Antibody recognition of a tryptophan site on a DUF1883 protein

A tryptophan on a helix marks this site on a DUF1883 domain-containing protein from Myxococcota. Arginines and amide side chains share its helical face, with strands alongside. The binder is an antibody Fv, numbered sequentially along each chain. All structures and binding effects described here are computed, not measured.

Target sequence: MSDSVFKIECGPLSSVVVEMIGSAANVLVVDWNNLQNYRRGGTVRHLGGFYKQSPAVFRPGAGDWYVIVNSTGRTRASVSVRG

Starting antibody: VH: DVQLQESGPSLVKPSQTLSLTCSVTGDSVSSNEWSWIRKFPGNRLEYMGFVFQGGSTGYNPSLKSRISITRDTSKNQYYLDLNSVTTEDTATYYCANQDYDYWGQGTLVTVSA VL: DIVLTQSPATLSVTPGNSVSLSCRASQSVGELLHWYQQKSHESPRLLIKYASQSVSGIPSRFSGSGSGTDFTLSINSVETEDFGMYFCQQIYSSSITFGGGTKLEIK

Folding the sequences together gives this model.
């Protein structure tokens, strides 16, 4: 089981596109505080969930966001911001 | 059994780029989050930034215009570049993992003409 | 930035006695606060994470408490190897900051 974390910056209308190759994965989009809650095993407010198919697409709003990709297998992920 | 070790010059001239290497053993540099921290004379600690597992970075806003943190997975190393240094950048520089339980021994960098 | 104020700046203690070190934040940081020890010529050593969680390999005489703005590191029965600097760190903000430190020294 592995985590990959990506920092991204979004505008108000930006889309976050997570492309994955390999195993299915959990894809969560969180703010900084919820990234820390994730790391310590606390309650996490997030977008996303479990994805078997690529891409996963989100519109979190303006700000700094963190994408967590968690997989039990081998998953290679790339994260981009559109708009 | 994770070990971190800083290396690089101990003396840098003002206006130059300070470049440091952290060599990692016992873990893959791409499997963890890695940070740079510095301690100024007078025991003030400053968090500089880190590189996430995915390769993106987060920087201290006071340094954002001057700092770059990068990785080389083939050498299992990550790097600090700090541009346009002044004597106020004189400090002991540490590399550390994100969980803060593994630190390098520190390397003193003096910025002096 | 979130300012962490540590007090006292210096604390003199006879080995065997217990002490408490204070860290106060300029705004609430929840439980997102860590404590470090740094002895002369050594790197910082994580003692307590997330205000009160133990760290593997750290003696049980170290404990942490508090949340929000007021935090305490307690050292029960100080040993001679405990003398040195102690720092708190908040990770509540992505602009991570440290306290100014408390020097623990032999009385």
């Amino acid at each position: 089981m592995s985590d990959s974390v990506f920092k991204i910056e979004c505008g108000p209308l930006s889309s976050v596109v997570v492309e994955m190759i390999g195993s299915a994965a959990n894809v969560l989009v969180v703010d900084w505080n919820n990234l820390q809650n994730y790391r310590r095993g606390g309650t996490v407010r997030h977008l996303g969930g479990f994805y078997k198919q690529s891409p996963a697409v989100f519109r979190p709003g303006a700000g700094d966001w963190y994408v967590i990709v968690n997989s039990t297998g081998r998953t290679r992920a790339s994260v981009s911001v559109r708009g | 059994d994770v070990q971190l070790q800083e290396s690089g010059p101990s003396l840098v001239k003002p206006s130059q780029t300070l470049s440091l290497t952290c060599s990692v053993t016992g873990d893959s540099v791409s499997s963890n989050e890695w940070s740079w921290i510095r301690k100024f004379p007078g025991n003030r600690l400053e968090y500089m930034g880190f590189v996430f597992q995915g390769g993106s970075t987060g920087y201290n806003p006071s340094l954002k215009s001057r700092i770059s943190i990068t990785r080389d997975t083939s050498k299992n190393q990550y790097y600090l570049d700090l541009n346009s240094v002044t004597t106020e950048d004189t400090a002991t520089y540490y590399c550390a993992n994100q969980d803060y339980d593994y630190w390098g021994q520190g390397t003193l960098v003096t910025v002096s003409a | 930035d979130i300012v962490l104020t540590q007090s006292p700046a210096t604390l003199s203690v006879t080995p065997g006695n217990s002490v408490s070190l204070s860290c106060r934040a300029s705004q609430s940081v929840g439980e997102l606060l860590h404590w470090y020890q740094q002895k002369s010529h050594e790197s910082p050593r994580l003692l307590i994470k997330y205000a009160s969680q133990s760290v593997s390999g750290i003696p049980s005489r170290f404990s942490g408490s508090g949340s929000g703005t007021d935090f305490t590191l307690s050292i029960n029965s100080v040993e001679t190897e405990d003398f040195g600097m102690y720092f708190c760190q908040q990770i509540y903000s992505s602009s991570i900051t440290f306290g100014g430190g408390t020097k623990l020294e032999i009385k």

Heavy Phe50 and light Ser94 and Ile96 surround target Trp32. Heavy Glu33 and light Glu31 form salt bridges with target Arg39 and Arg40, respectively, while heavy CDR2 follows the target strand from Ser4 to Lys7. Each variant is built on and compared with the reference, the best design so far, initially this one.

The first variant changes light Ile96, which packs against target Trp32, to Trp. Predicted affinity falls sharply, and no reliable complex emerges. An indole is probably too bulky for the space that isoleucine fills.

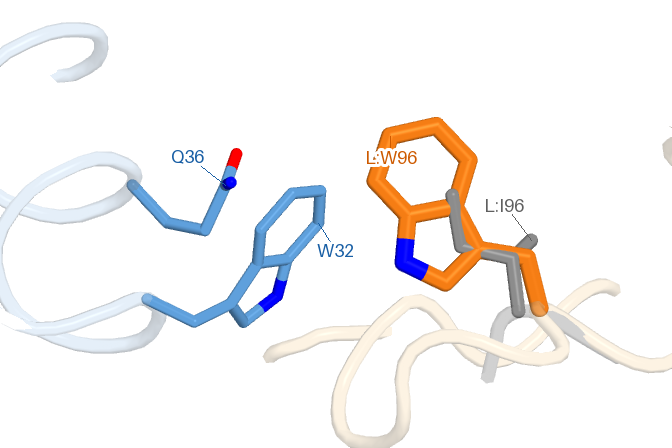
Light Ile96 to Trp, overlaid on the reference pose near target Trp32 and Gln36, with the old side chain gray, the new one orange and target residues blue. The close-ups each come from a single predicted structure, whose polar contacts are dashed; the text follows the consensus of the predictions, so the two can differ.

Heavy Phe52 to Leu is paired with light Glu31 to Asp. The phenylalanine lies against target Val5, Lys7 and Tyr66, and the glutamate pairs with target Arg40. This variant is predicted to bind better and becomes the reference. Asp31 keeps the salt bridge, Leu52 keeps the old contacts, and both Leu52 and heavy Ser56 now reach target Phe6, although light Leu32 leaves Arg40. The smaller leucine may let the loop settle against the strand, but either mutation could be responsible.

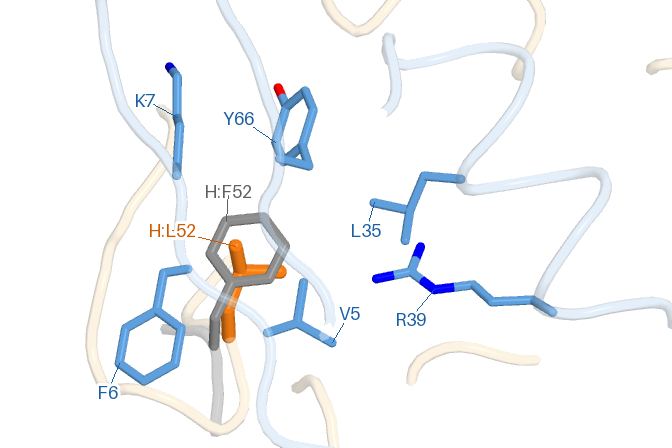
Heavy Phe52 to Leu, with target Val5, Phe6, Lys7 and Tyr66.

Light Asp31 to Thr and light Ile96 to Val alter the partners of target Arg40 and Trp32, respectively. Together they are predicted to impair binding severely, leaving the docking uncertain. Lost charge, looser packing on the indole, or both could explain this.

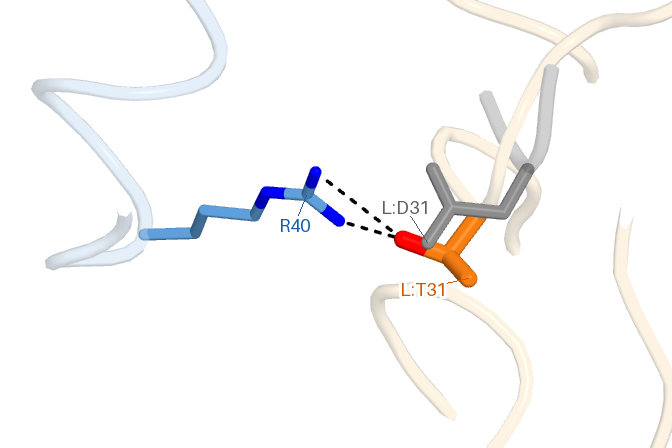
Light Asp31 to Thr, with target Arg40.

Another variant combines heavy Gly54 to Glu with light Asp31 to Ile, Tyr50 to Asn and Ser94 to Thr. Gly54 shares a backbone hydrogen bond with target Val5, Asp31 and Tyr50 engage target Arg40, and Ser94 touches target Trp32. Predicted affinity falls steeply, with no dependable pose. Depriving Arg40 of both an acid and an aromatic ring is one plausible cause among several.

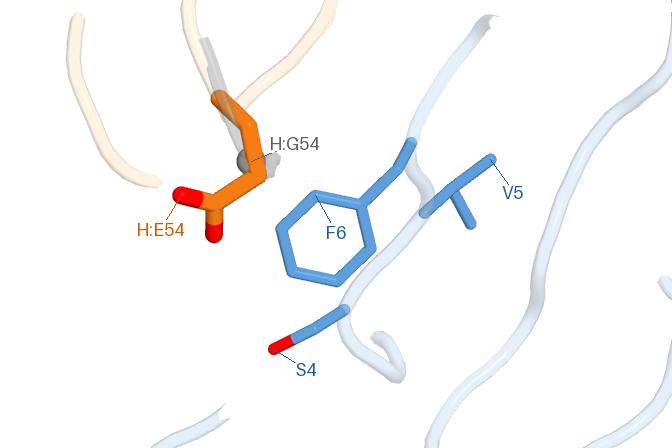
Heavy Gly54 to Glu, with target Ser4, Val5 and Phe6.

Light Tyr92 to Leu replaces a residue that packs on target Asn33 and makes a backbone hydrogen bond with it. The variant is predicted to bind much worse. Leu92 makes a backbone hydrogen bond with target Trp32 instead, and light Leu32 loses target Gln36. The flat ring seems to help seat the light chain against the helix.

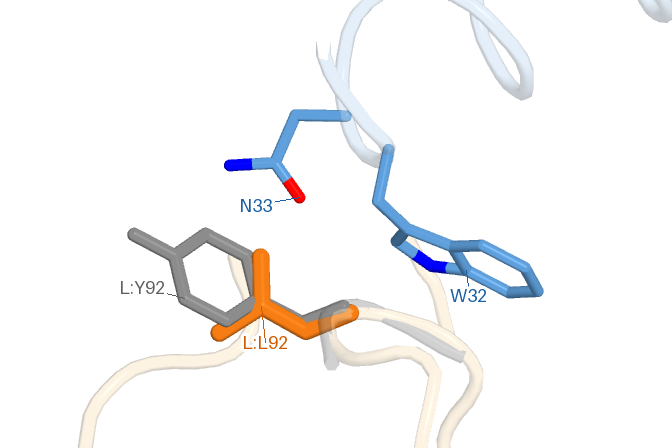
Light Tyr92 to Leu, with target Trp32 and Asn33.

Heavy Gly54 to Asp, at the backbone link to target Val5, accompanies light Asp31 to Glu, at the bridge to target Arg40. Predicted affinity falls. Both interactions survive, Asp54 adds contacts along target Val5 to Lys7, and light Leu32 gains target Asn33 and Arg40. However, heavy Leu52 loses Val5 and Phe6, and heavy Ser56 loses Phe6. The added side chain may displace its neighbours, though the return to Glu31 could also contribute.

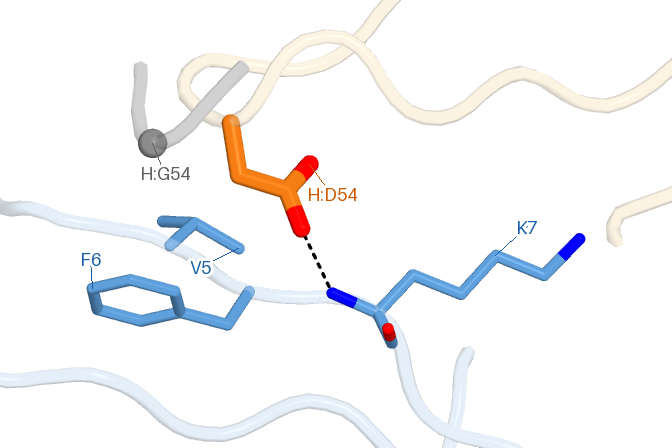
Heavy Gly54 to Asp, with target Val5, Phe6 and Lys7.

Light Tyr50 to Lys and light Ser94 to Pro change residues resting on target Arg40 and Trp32, respectively. The pair is predicted to impair binding greatly, and the complex cannot be placed with confidence. Lysine may repel the arginine, and proline may distort light CDR3.

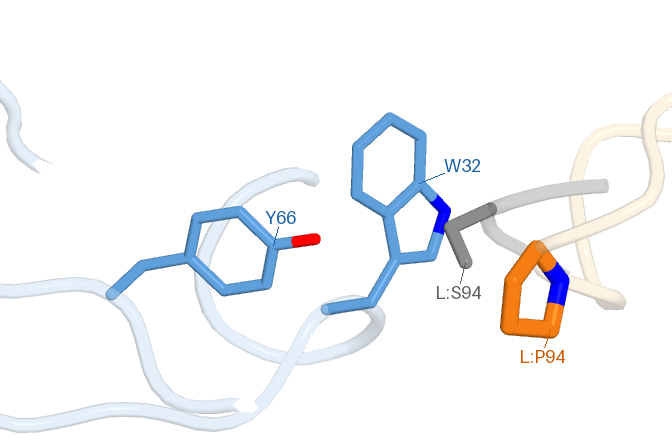
Light Ser94 to Pro, overlaid on the reference pose near target Trp32 and Tyr66.

Heavy Gly54 to Asp next comes with heavy Gln98 to Glu. The glycine bonds to the backbone of target Val5, and the glutamine hydrogen-bonds to target Arg39. Predicted affinity falls a long way. Asp54 packs on target Val5 and Phe6 but loses the backbone bond, and Glu98 only grazes Arg39. Heavy Leu52 and Ser56 shed the same contacts as in the other Asp54 variant, suggesting that aspartate disturbs this loop.

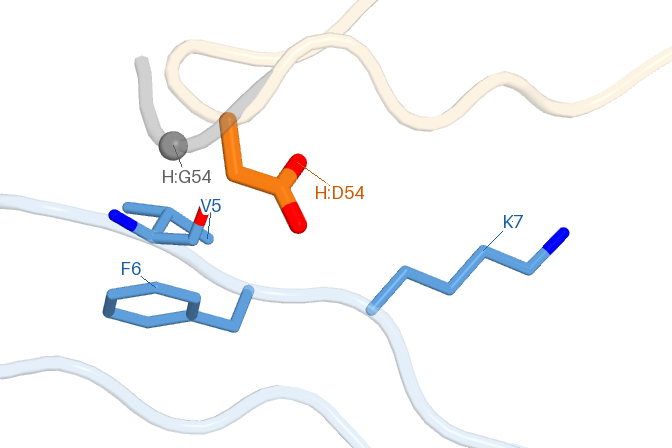
Heavy Gly54 to Asp, with target Val5, Phe6 and Lys7.

Light Leu32 to Pro and light Tyr92 to Arg replace the residues lying against target Gln36 and Asn33, respectively. This variant is predicted to bind far worse and has no trustworthy pose. Proline could bend light CDR1, while arginine removes the ring and brings positive charge toward an already basic helix.

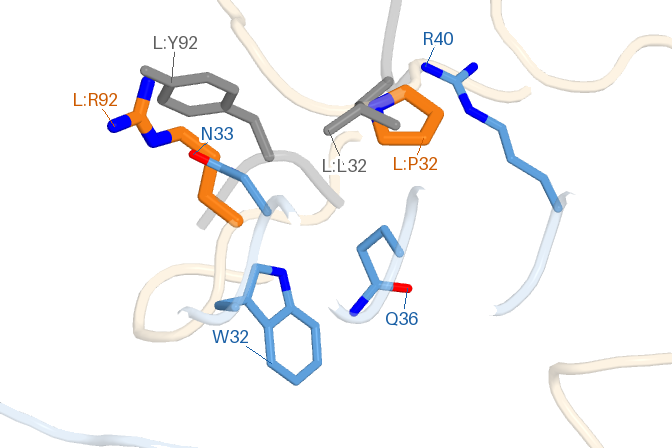
Light Leu32 to Pro and Tyr92 to Arg, overlaid on the reference pose near target Trp32, Asn33, Gln36 and Arg40.

Light Ser93, which only brushes target Trp32, is mutated to Leu. Predicted affinity falls sharply, and the binding mode becomes uncertain. So slight a contact does not explain the result; the loop's shape may depend on a small or polar residue here.

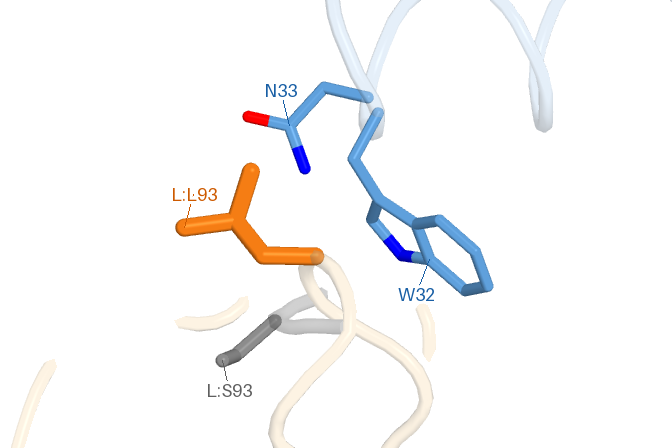
Light Ser93 to Leu, overlaid on the reference pose near target Trp32 and Asn33.

Heavy Gln53 to Tyr changes a side chain lying along target Ser4 and Val5. The mutation is predicted to impair binding badly, with no convincing complex. A rigid ring may fit poorly where a slender, flexible chain follows the strand.

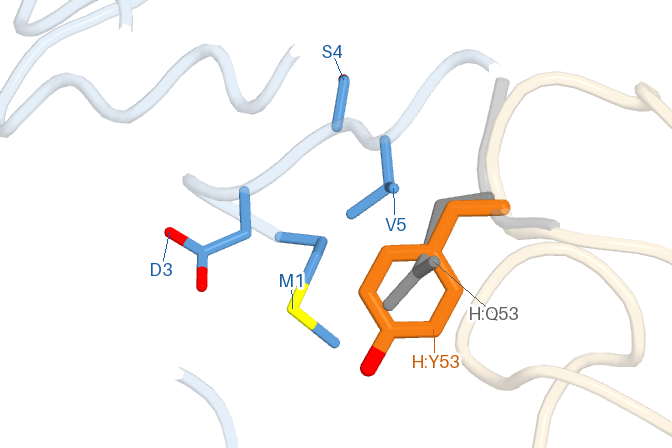
Heavy Gln53 to Tyr, with target Asp3, Ser4 and Val5.

Heavy Glu33 to Gln neutralizes the salt-bridge partner of target Arg39 while preserving its shape. The variant is predicted to bind much worse, and its orientation is unresolved. The likely reason is that Arg39 is left without any salt bridge to the antibody.

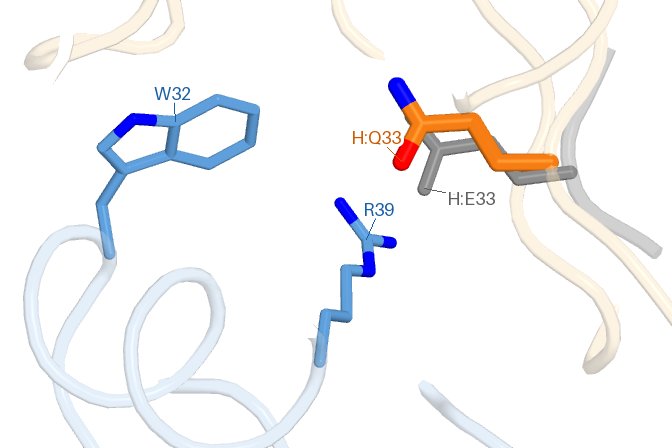
Heavy Glu33 to Gln, overlaid on the reference pose near target Trp32 and Arg39.

Heavy Gln53 to Tyr and Gln98 to Glu are combined with light Ile91 to Tyr and Ser94 to Glu. Gln53 touches target Ser4 and Val5, and Gln98 bonds to target Arg39. Ile91 packs on target Gln36 and makes a backbone hydrogen bond with target Trp32, which Ser94 also touches. Predicted affinity falls heavily, without a credible pose. Tyr53 does comparable damage alone, so little can be inferred about the other mutations.

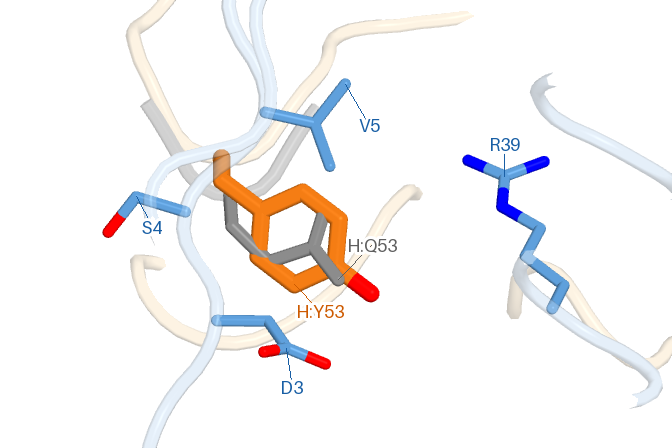
Heavy Gln53 to Tyr, with target Asp3, Ser4, Val5 and Arg39.

Heavy Gln53 to Glu puts a charge on the side chain beside target Ser4 and Val5. Predicted affinity rises, and this variant becomes the reference. Glu53 retains both contacts and adds a salt bridge to target Arg39, against which heavy Glu33 now also packs. Glutamate apparently preserves the fit that tyrosine spoils while reaching a complementary charge.

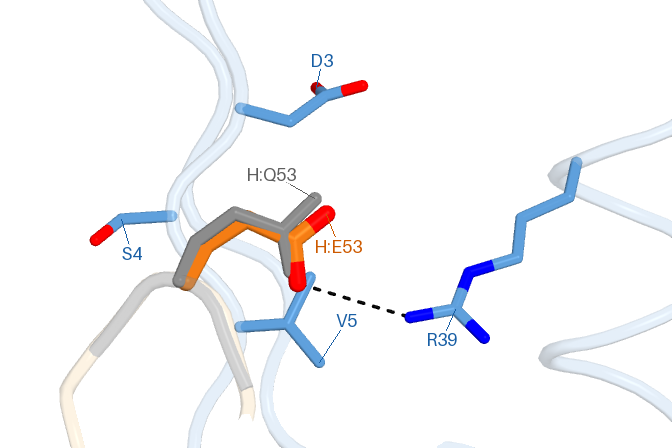
Heavy Gln53 to Glu, with target Asp3, Ser4, Val5 and Arg39.

Heavy Glu33 to Met, Thr57 to Ile and Gln98 to Glu are joined by light Ser94 to Glu. Glu33 and Gln98 both engage target Arg39, Thr57 skims target Lys7, and Ser94 rests on target Trp32. The combination is predicted to improve binding and becomes the reference. Glu94 still packs on Trp32, and adds a salt bridge to Lys7 and a hydrogen bond to target Tyr66, despite the like charge of target Asp64 nearby. Met33 packs on Arg39, Ile57 remains peripheral, and Glu98 has no lasting target contact. Glu94 is a plausible contributor, though no mutation is isolated. Losing Glu33 is probably tolerable now because Glu53 supplies the countercharge.

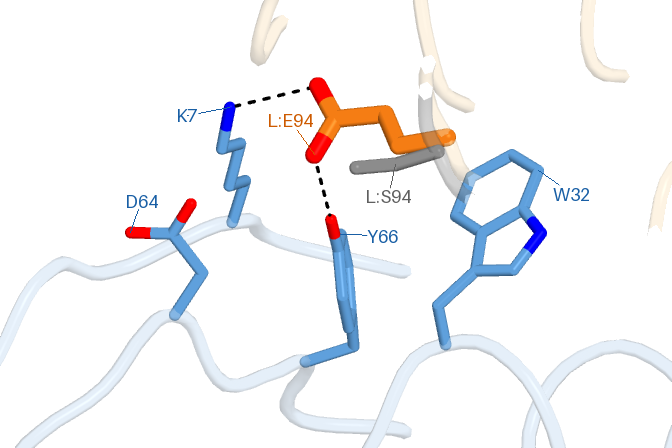
Light Ser94 to Glu, with target Lys7, Trp32, Asp64 and Tyr66.

This last variant is the best overall. It has a confidently modelled interface and is predicted to bind far better than the starting antibody. It carries heavy Met33, Leu52, Glu53, Ile57 and Glu98, with light Asp31 and Glu94.

Final antibody: VH: DVQLQESGPSLVKPSQTLSLTCSVTGDSVSSNMWSWIRKFPGNRLEYMGFVLEGGSIGYNPSLKSRISITRDTSKNQYYLDLNSVTTEDTATYYCANEDYDYWGQGTLVTVSA VL: DIVLTQSPATLSVTPGNSVSLSCRASQSVGDLLHWYQQKSHESPRLLIKYASQSVSGIPSRFSGSGSGTDFTLSINSVETEDFGMYFCQQIYSESITFGGGTKLEIK

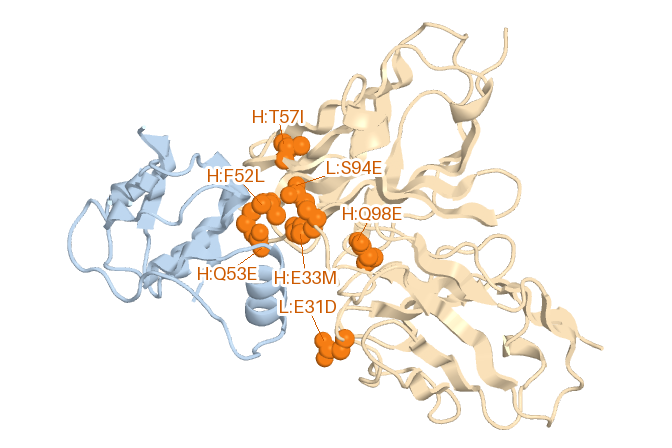
The final complex, with the target pale blue, the antibody pale orange and side chains that differ from the start as orange spheres.

The predictions favor a binder that cups target Trp32 with well-fitted hydrophobic side chains, here heavy Phe50 and light Ile96, and offers an acid to each basic residue around it. Heavy Glu53 serves target Arg39, light Asp31 serves target Arg40, and light Glu94 serves target Lys7. Only the first gain is isolated, and position matters, since heavy Glu98 finds no steady partner.

Along the helix, the predictions favor aromatic rings at light 92 and 50, against target Asn33 and Arg40, with aliphatic light Leu32 and Ile91 against target Gln36. Along the strand, they favor compact heavy Leu52, with heavy Gly54 and Ser56 bonding to the target backbone. They disfavor bulk at heavy 53 and light 93 and 96, losing the ring at light 92, and leaving Arg39 without an acid. On weaker evidence from combined mutations, they also disfavor acidic side chains at heavy 54, a neutral light 31, prolines at light 32 and 94, and positive charge facing the helix.